# An antibody Fv against a Roseobacter ester cyclase

Our starting design is an antibody Fv that sits across a loop and the neighbouring strands of an ester cyclase from Roseobacter. Structures and outcomes here are all computed, not measured: each effect reflects how a prediction rates the interface.

The target, possibly a single domain of the protein: MTSKNDTLRNWYATVWEAGELDEIPRFFVNQGGNSYSGGYALLPDFATATGELKEWLTILSTFVTGIRVNILHTIEEGDWISAMMEITCQRCDTGDHVTAYQQVSMRIVGGKIAESYPVFDFIRFFEQLGQLPPDTHALLLTGACLK

The starting design: VH: EVQLVESGGGLIQPGGSLRLSCAASGLTIRKNFMSWVRQAPGKGLEWVSVIYIKGNTNYADSVKGRFTISRDNSKNTLYLQMNSLRAEDTAVYYCARGNGYLDSWGQGTLVTVSS VL: DIQMTQSPSSLSASVGDRVTITCQASQDISGYLNWYQQKPGKAPKLLIYDASRLQTGVPSRFSGSGSGTDFTFTISSLQPEDIATYYCQQGDSNPLTFGQGTRLEIK

Structure prediction before any mutation:
Amino acid sequence: MTSKNDTLRNWYATVWEAGELDEIPRFFVNQGGNSYSGGYALLPDFATATGELKEWLTILSTFVTGIRVNILHTIEEGDWISAMMEITCQRCDTGDHVTAYQQVSMRIVGGKIAESYPVFDFIRFFEQLGQLPPDTHALLLTGACLK
Amino acid sequence: EVQLVESGGGLIQPGGSLRLSCAASGLTIRKNFMSWVRQAPGKGLEWVSVIYIKGNTNYADSVKGRFTISRDNSKNTLYLQMNSLRAEDTAVYYCARGNGYLDSWGQGTLVTVSS
Amino acid sequence: DIQMTQSPSSLSASVGDRVTITCQASQDISGYLNWYQQKPGKAPKLLIYDASRLQTGVPSRFSGSGSGTDFTFTISSLQPEDIATYYCQQGDSNPLTFGQGTRLEIK
């Protein structure tokens, strides 16, 4: 019997670490119009979600590689599991290490993801990629705008 | 599975030039970080150079300006062009997949620089 | 450059013993510390990457731990085929640097 924790860990290990993108549909329930709020999509519409996620992960692999997910802790309540994780990778152009943090809450039923709500630190991620200036988050907190 | 095969080592006089090759199978050179690491006889390991996935390169200070890492994607082959060779360049040269950590290694090719 | 110091330089142990090798970095390298095995006349082989992750196909008797500057490599029950020199290596920044090696012998 697959626990919620096992499903969550297998999800990141198979798709994000190993890059087995054709396995994405196997992790999700077959149906469900579940809302997605914030972060990048783990959508309830498997045809839309699996296609969009696969395309996005393919694009991501053009500028980062070696994604590793370190799950720091989990909290479970009913059908839900929440996890804090450290995500590391390397820039394809410099080999520099990139570290960003993610929170996710998932509703998992029968060992499959029914809904997922990730919140990922995109600003710190893109700062390290050189796509945003250093310390962008601090600048924005003063009320300044990027040009 | 993954195999890396170095060639091009040999005996050369100081000041000479040599080009090492690393033929890859079971991986695509263009899609990987690829590195050269050397080991002088009876000594430890020393990183030499890396070519990143995007084609940028980096070198150890001891070889910078003398060695050039490159690749030929149509032949799936990594190269190390070594110029102005010195006695201290004498080593077994390994090609390896990776940056940060090196998860596949060839068996190495010996380069000896002496009069 | 980040200097890597291994201890001990050599050791002798019996089959079945627990073997521990330590590695110290001259500055914080987070968890980007790797362990390699090199048998005489052979290329190095990656055993442990990123401090504690076991490479595919490596026996579970091998393990690693640590973060920051201090790292430990362990063989839980030494086997005859484990005769080798073991190297730590930091993967945090270029130039990648290796420890001086630990030569392991079986009594």
């Amino acid at each position: 019997m697959t626990s919620k924790n096992d499903t969550l860990r297998n999800w990141y290990a198979t798709v994000w670490e190993a890059g087995e993108l054709d396995e994405i549909p196997r992790f999700f329930v077959n149906q469900g119009g579940n809302s997605y709020s914030g972060g990048y999509a783990l959508l309830p519409d498997f045809a839309t979600a699996t296609g969009e996620l696969k395309e996005w992960l393919t694009i991501l692999s053009t500028f980062v590689t070696g994604i590793r997910v370190n799950i720091l802790h989990t909290i479970e309540e009913g059908d839900w599991i929440s996890a804090m994780m450290e995500i590391t990778c390397q820039r394809c152009d410099t080999g520099d290490h990139v570290t960003a943090y993610q929170q996710v809450s998932m509703r998992i039923v029968g060992g499959k993801i029914a809904e997922s709500y990730p919140v990922f630190d995109f600003i710190r991620f893109f700062e390290q990629l050189g796509q945003l200036p250093p310390d962008t988050h601090a600048l924005l907190l003063t009320g300044a705008c990027l040009k | 599975e993954v195999q890396l095969v170095e060639s091009g080592g040999g005996l050369i006089q100081p000041g000479g030039s040599l080009r090492l090759s690393c033929a890859a199978s079971g991986l695509t050179i263009r899609k990987n970080f690829m590195s050269w690491v050397r080991q002088a006889p009876g000594k430890g390991l020393e990183w030499v150079s890396v070519i990143y996935i995007k084609g940028n390169t980096n070198y150890a200070d001891s070889v910078k300006g003398r060695f050039t890492i490159s690749r030929d994607n149509s032949k799936n082959t990594l190269y190390l062009q070594m110029n102005s060779l010195r006695a201290e360049d004498t080593a077994v040269y390994y090609c390896a997949r990776g940056n940060g950590y090196l998860d596949s290694w060839g068996q190495g090719t010996l380069v000896t620089v002496s009069s | 450059d980040i200097q890597m110091t291994q201890s001990p330089s050599s050791l002798s142990a019996s089959v079945g013993d627990r073997v521990t090798i330590t590695c110290q970095a001259s500055q914080d390298i987070s968890g980007y510390l790797n362990w390699y095995q090199q048998k005489p006349g052979k290329a190095p082989k990656l055993l442990i990457y990123d401090a504690s992750r076991l490479q595919t196909g490596v026996p579970s008797r091998f393990s690693g731990s640590g973060s920051g500057t201090d790292f430990t490599f362990t063989i839980s029950s030494l086997q005859p085929e484990d005769i080798a020199t073991y190297y730590c290596q930091q993967g945090d920044s270029n130039p990648l640097t290796f420890g001086q090696g630990t030569r392991l012998e079986i009594k």

Numbering runs sequentially along each chain, without an antibody scheme. Binder residues are marked VH or VL, and unmarked residues belong to the target.

VH F33, Y52, I53 and K54 gather around the target's C92–G95 stretch, while VH N99 and Y101 hydrogen-bond to the G95 backbone and R68, respectively. VL Y32 and G91 meet H97, and VL R53 forms a salt bridge with E17. Each mutant is compared with the baseline, the best design so far.

## VH position 52 and the VL contacts nearby

Is VH Y52L with VL Y32N, in CDR-H2 and CDR-L1, a tighter or a looser binder? Much looser, by prediction. In the baseline, VH Y52 lies against D93, T94 and G95 and hydrogen-bonds to the T94 backbone, while VL Y32 rests on H97. The mutant has no reliable pose. Removing both rings plausibly costs packing surface, though we cannot apportion the loss.

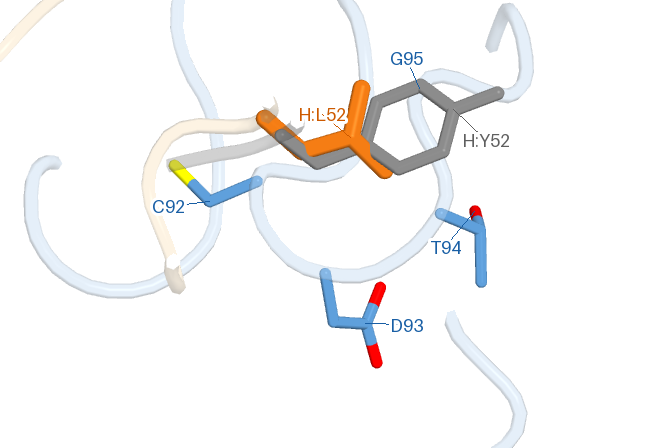
VH Y52L beside target C92–G95, with the old side chain gray, the new one orange and target residues blue. Only one of the repeated predictions is pictured each time, with dashes for its possible hydrogen bonds; the text goes by what most predictions agree on, which may be fewer bonds.

What do you predict for complex formation with VL Y32F/D92K, in CDR-L1 and CDR-L3? It is predicted to be strongly disfavoured. Phenylalanine keeps the ring that meets H97 but lacks the hydroxyl, and lysine reverses a charge that only grazes H97. With no dependable placement for the mutant, these contacts do little to explain so large a drop.

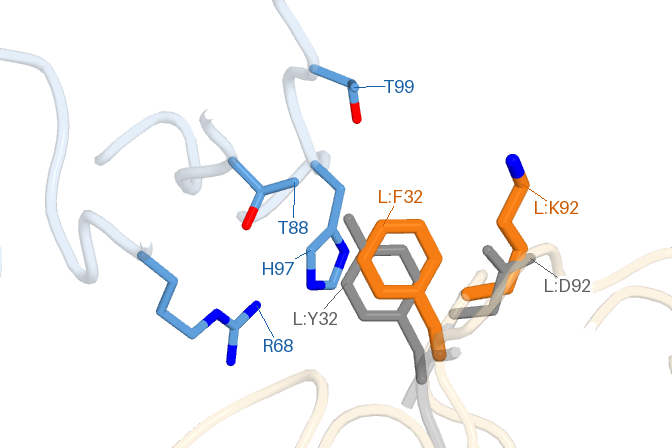
VL Y32F/D92K with target R68, T88, H97 and T99.

What should we expect from VH Y52W with VL D92G? Probably much diminished binding. The prediction cannot settle on a complex. Tryptophan may be too bulky for the tyrosine's place against D93–G95, and glycine may make CDR-L3 more flexible near H97.

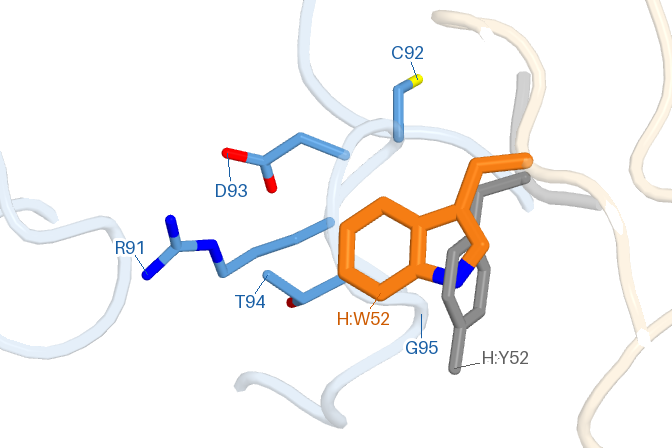
VH Y52W, overlaid on the baseline pose, with target R91–G95.

Does VH F33L/Y52W, which also changes CDR-H1, bind more tightly or more loosely? Far more loosely, according to the model. VH F33 ordinarily packs against T65, Q90, C92 and G95, and leucine offers a smaller, nonplanar surface. No convincing pose emerges. Tryptophan at 52 comes under suspicion again, but it is never tested alone.

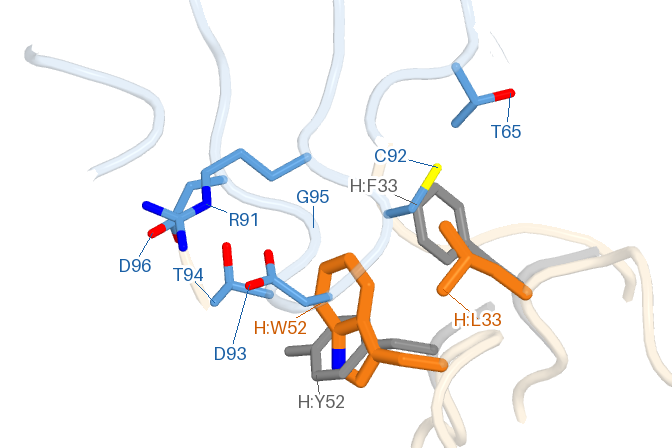
VH F33L/Y52W, overlaid on the baseline pose, with target T65 and R91–D96.

How does the complex fare with VL Y49H/D92L, in the framework and CDR-L3? Its formation is predicted to be heavily disfavoured. The original residues only brush R68 and H97, respectively, yet the mutant finds no secure position. Such light contacts leave the result unexplained. The starting design remains our baseline.

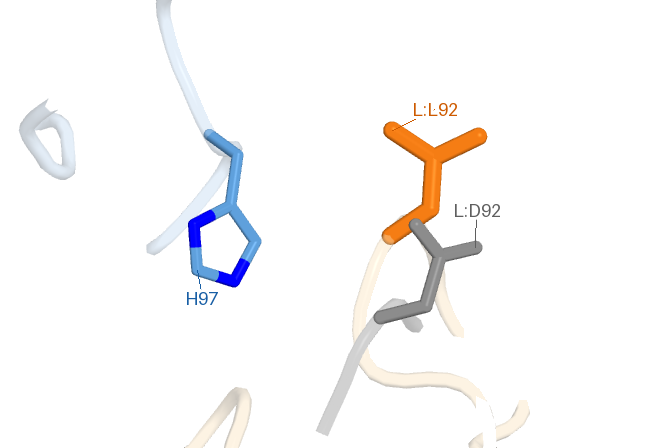
VL D92L beside target H97.

What is the expected effect of VH Y52F/N58K, both in CDR-H2? Binding probably improves, and this mutant becomes the baseline. Phenylalanine preserves the packing on D93–G95 while giving up the hydrogen bond to T94. VH position 58, previously without steady contact, now just reaches T94, and VH N99 loses its bond to G95. The tyrosine hydroxyl thus appears dispensable, although either substitution could supply the gain.

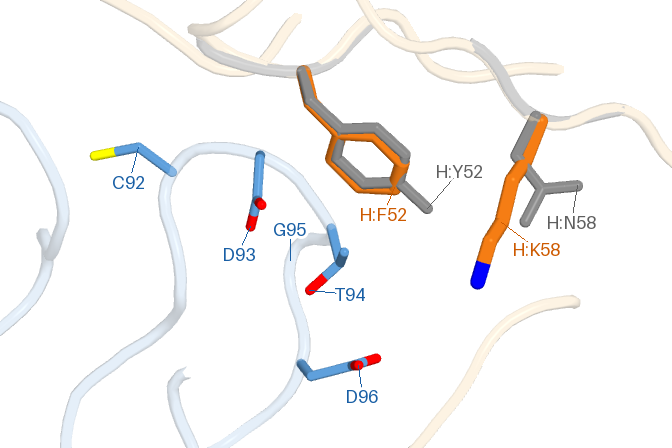
VH Y52F/N58K with target C92–D96.

## CDR-L2 and the CDR1 loops

Is VL Y49M/R53Y, in the framework and CDR-L2, tighter or looser? The prediction is much looser. In this baseline, VL R53 pairs with E17, hydrogen-bonds to N70 and packs against R68 despite their like charges, while VL Y49 skims R68. The mutant cannot be placed with confidence. Tyrosine cannot form the salt bridge, which is one plausible cause.

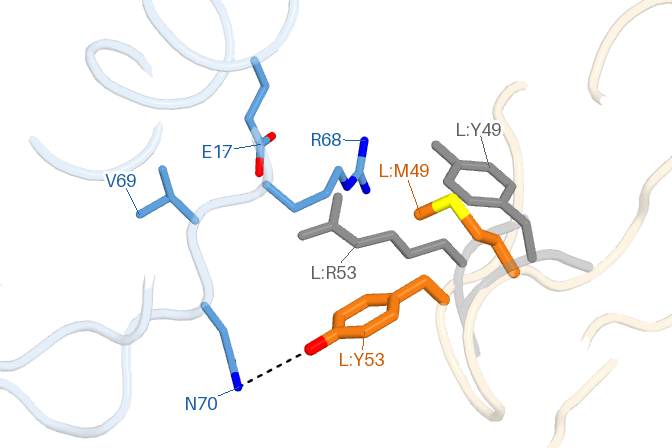
VL Y49M/R53Y with target E17, R68, V69 and N70.

What happens to complex formation with VH F33H/I53E, in CDR-H1 and CDR-H2? It is predicted to suffer greatly. Both original side chains pack on T65 and C92, and the VH I53 backbone bonds to that of C92. No trustworthy pose remains. Both substitutions make this patch more polar, and glutamate may be especially costly to bury without a charged partner.

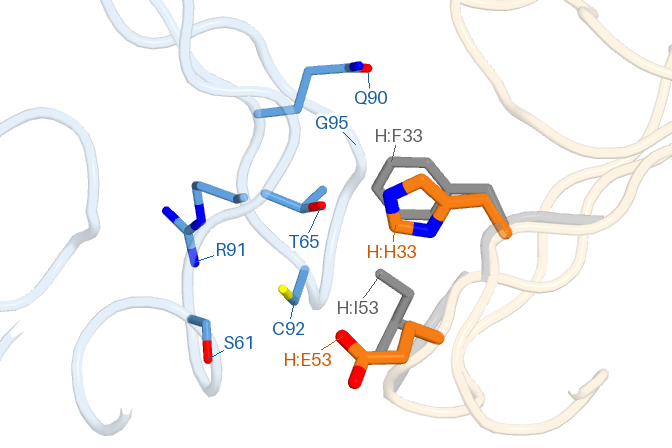
VH F33H/I53E, overlaid on the baseline pose, with target S61, T65, Q90–C92 and G95.

What would you expect of VL Y49R/D50T, where the framework enters CDR-L2? Probably far weaker binding. Both original residues lightly touch R68, and the mutant's placement is uncertain. Adding a positive charge and removing a negative one beside a target arginine could cause repulsion.

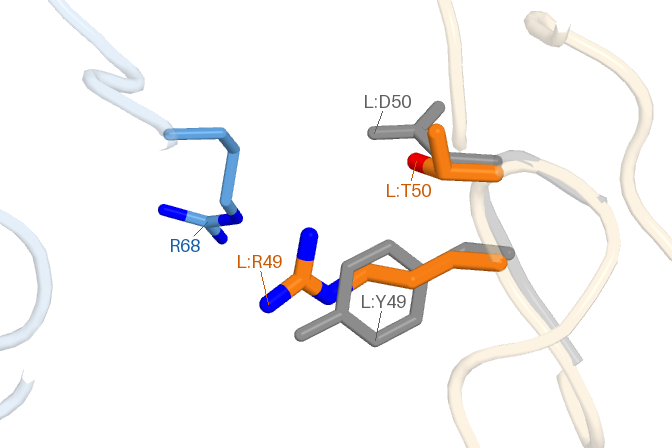
VL Y49R/D50T, overlaid on the baseline pose, near target R68.

Is VH F33H with VL G31K, one substitution in each CDR1, tighter or looser? Tighter, in the prediction, and both are carried forward. Histidine keeps the packing on T65 and C92, drops that on Q90 and G95, and hydrogen-bonds to the R91 backbone. Lysine forms a salt bridge with E86 where glycine had no steady contact. Elsewhere, VH N99 bonds to Q90 and G95 and VL Y32 to T99, while VL R53 loses its contacts with R68 and N70.

Since histidine is tolerated here, VH I53E looks the likelier problem in the earlier pairing. The new lysine could be compensating, however, so neither substitution earns sole credit.

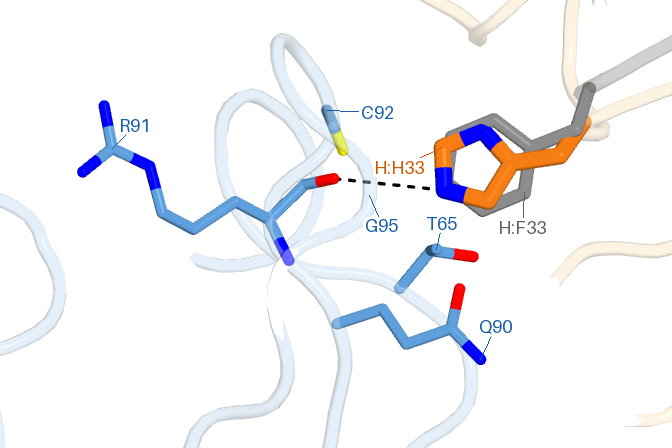
VH F33H with target T65, Q90, R91, C92 and G95.

## CDR-H3 against the target strands

What do you predict for the complex with VH N99D and VL D92I, one in each CDR3? Formation is predicted to be sharply disfavoured, and no clear pose results. VH N99 hydrogen-bonds to Q90 and the G95 backbone, and aspartate lacks its side-chain donor, which may matter. VL D92 only grazes H97, but every mutant replacing it has fared badly, so it remains a suspect too.

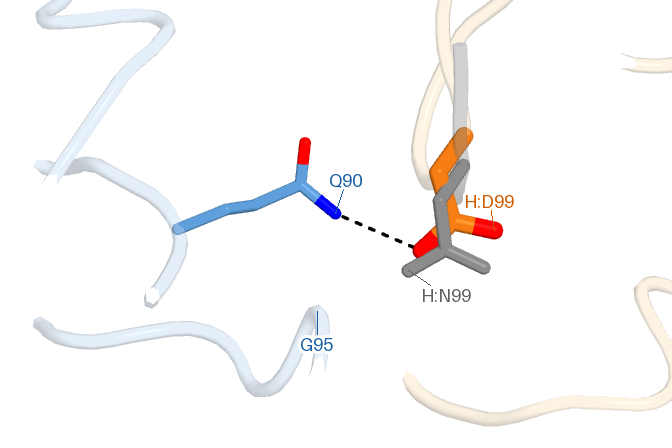
VH N99D with target Q90 and G95.

What is the expected outcome of VH R30S/Y101P, in CDR-H1 and CDR-H3? Probably improved binding, making this the new baseline. VH position 30 has no steady contact before or after, and proline gives up the tyrosine's hydrogen bond to R68. Meanwhile VH H33 gains a bond to Q90 and VH N56 packs on D93, although VL Y32 loses its bond to T99 and VL R53 again lies near R68's like charge. The substituted residues' own contacts do not explain the gain; a change in loop shape might.

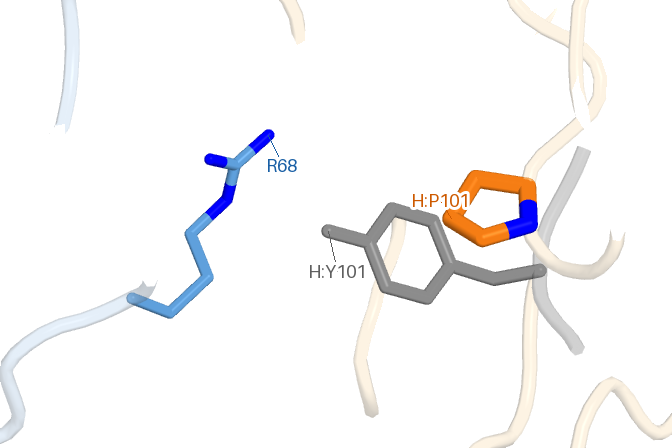
VH Y101P near target R68.

## CDR-H2 and the loop around C92

Does VH F52Y with VL N94L, in CDR-H2 and CDR-L3, tighten or loosen binding? It is predicted to loosen it, so the baseline stands. Tyrosine keeps the packing on D93–G95 and restores the bond to the T94 backbone. However, VH N56 leaves D93, and leucine loses the asparagine's faint contact with T94. Both comparisons fit a preference for phenylalanine at VH 52, though neither isolates it.

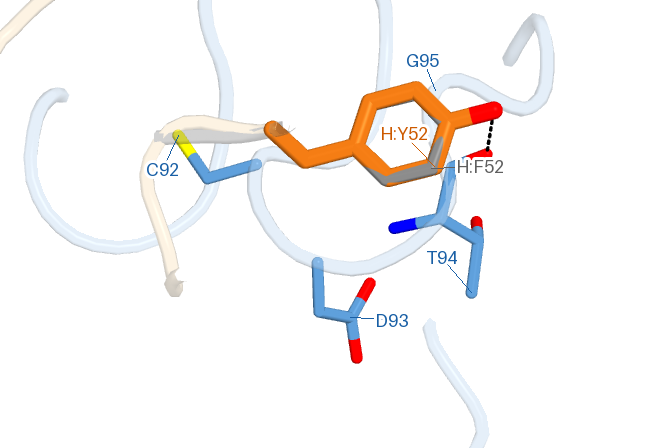
VH F52Y with target C92–G95.

How does complex formation respond to VH K54H with VL R53L, one in each CDR2? It is predicted to be strongly disfavoured. VH K54 packs along C92 and D93 and bonds to the backbones of T62 and C92, while VL R53 pairs with E17 and bonds to the V69 backbone. The mutant has no well-defined pose. Histidine may be too short to reach T62, and leucine cannot make a salt bridge.

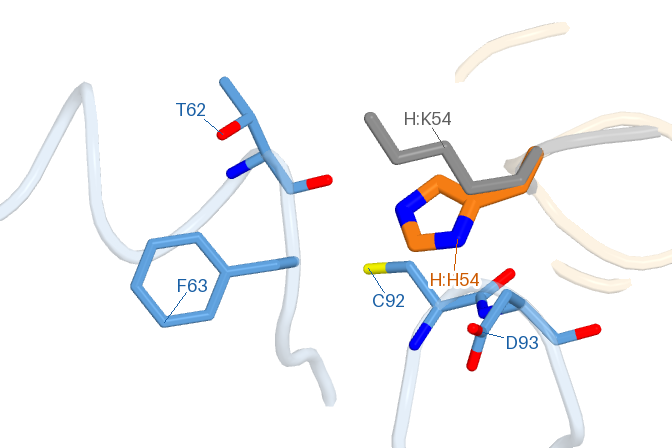
VH K54H, overlaid on the baseline pose, with target T62, F63, C92 and D93.

## The whole interface

The best design carries VH R30S/F33H/Y52F/N58K/Y101P and VL G31K. Its modelled interface is confident, and it is predicted to bind far better than the starting design.

Its sequence: VH: EVQLVESGGGLIQPGGSLRLSCAASGLTISKNHMSWVRQAPGKGLEWVSVIFIKGNTKYADSVKGRFTISRDNSKNTLYLQMNSLRAEDTAVYYCARGNGPLDSWGQGTLVTVSS VL: DIQMTQSPSSLSASVGDRVTITCQASQDISKYLNWYQQKPGKAPKLLIYDASRLQTGVPSRFSGSGSGTDFTFTISSLQPEDIATYYCQQGDSNPLTFGQGTRLEIK

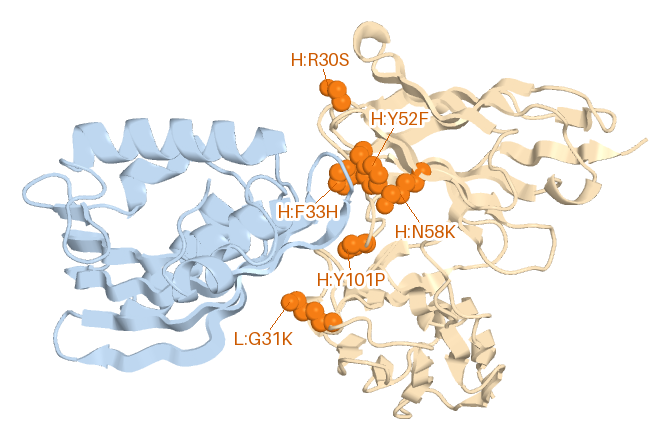
The final complex, with the target pale blue, the binder pale orange and side chains that differ from the start as orange spheres.

What does this target want? Because substitutions came in pairs, these preferences are inferences. Around C92–G95, the predictions favour a phenyl ring at VH 52, hydrophobic isoleucine at VH 53 and a long lysine at VH 54. Histidine at VH 33 and asparagine at VH 99 supply hydrogen bonds around Q90. On the VL side, they favour positive side chains at 31 and 53, facing E86 and E17, with tyrosine at 32 against H97 and the G91 backbone bonded to that same histidine.

The predictions argue against leucine or tryptophan at VH 52, acidic residues at VH 53 or 99, and removing the charge of VL R53. They also favour leaving VL Y49 and D92 alone, however slight their starting contacts. An individual hydrogen bond can be expendable: the best design does without those made by the original VH Y52 and Y101 side chains.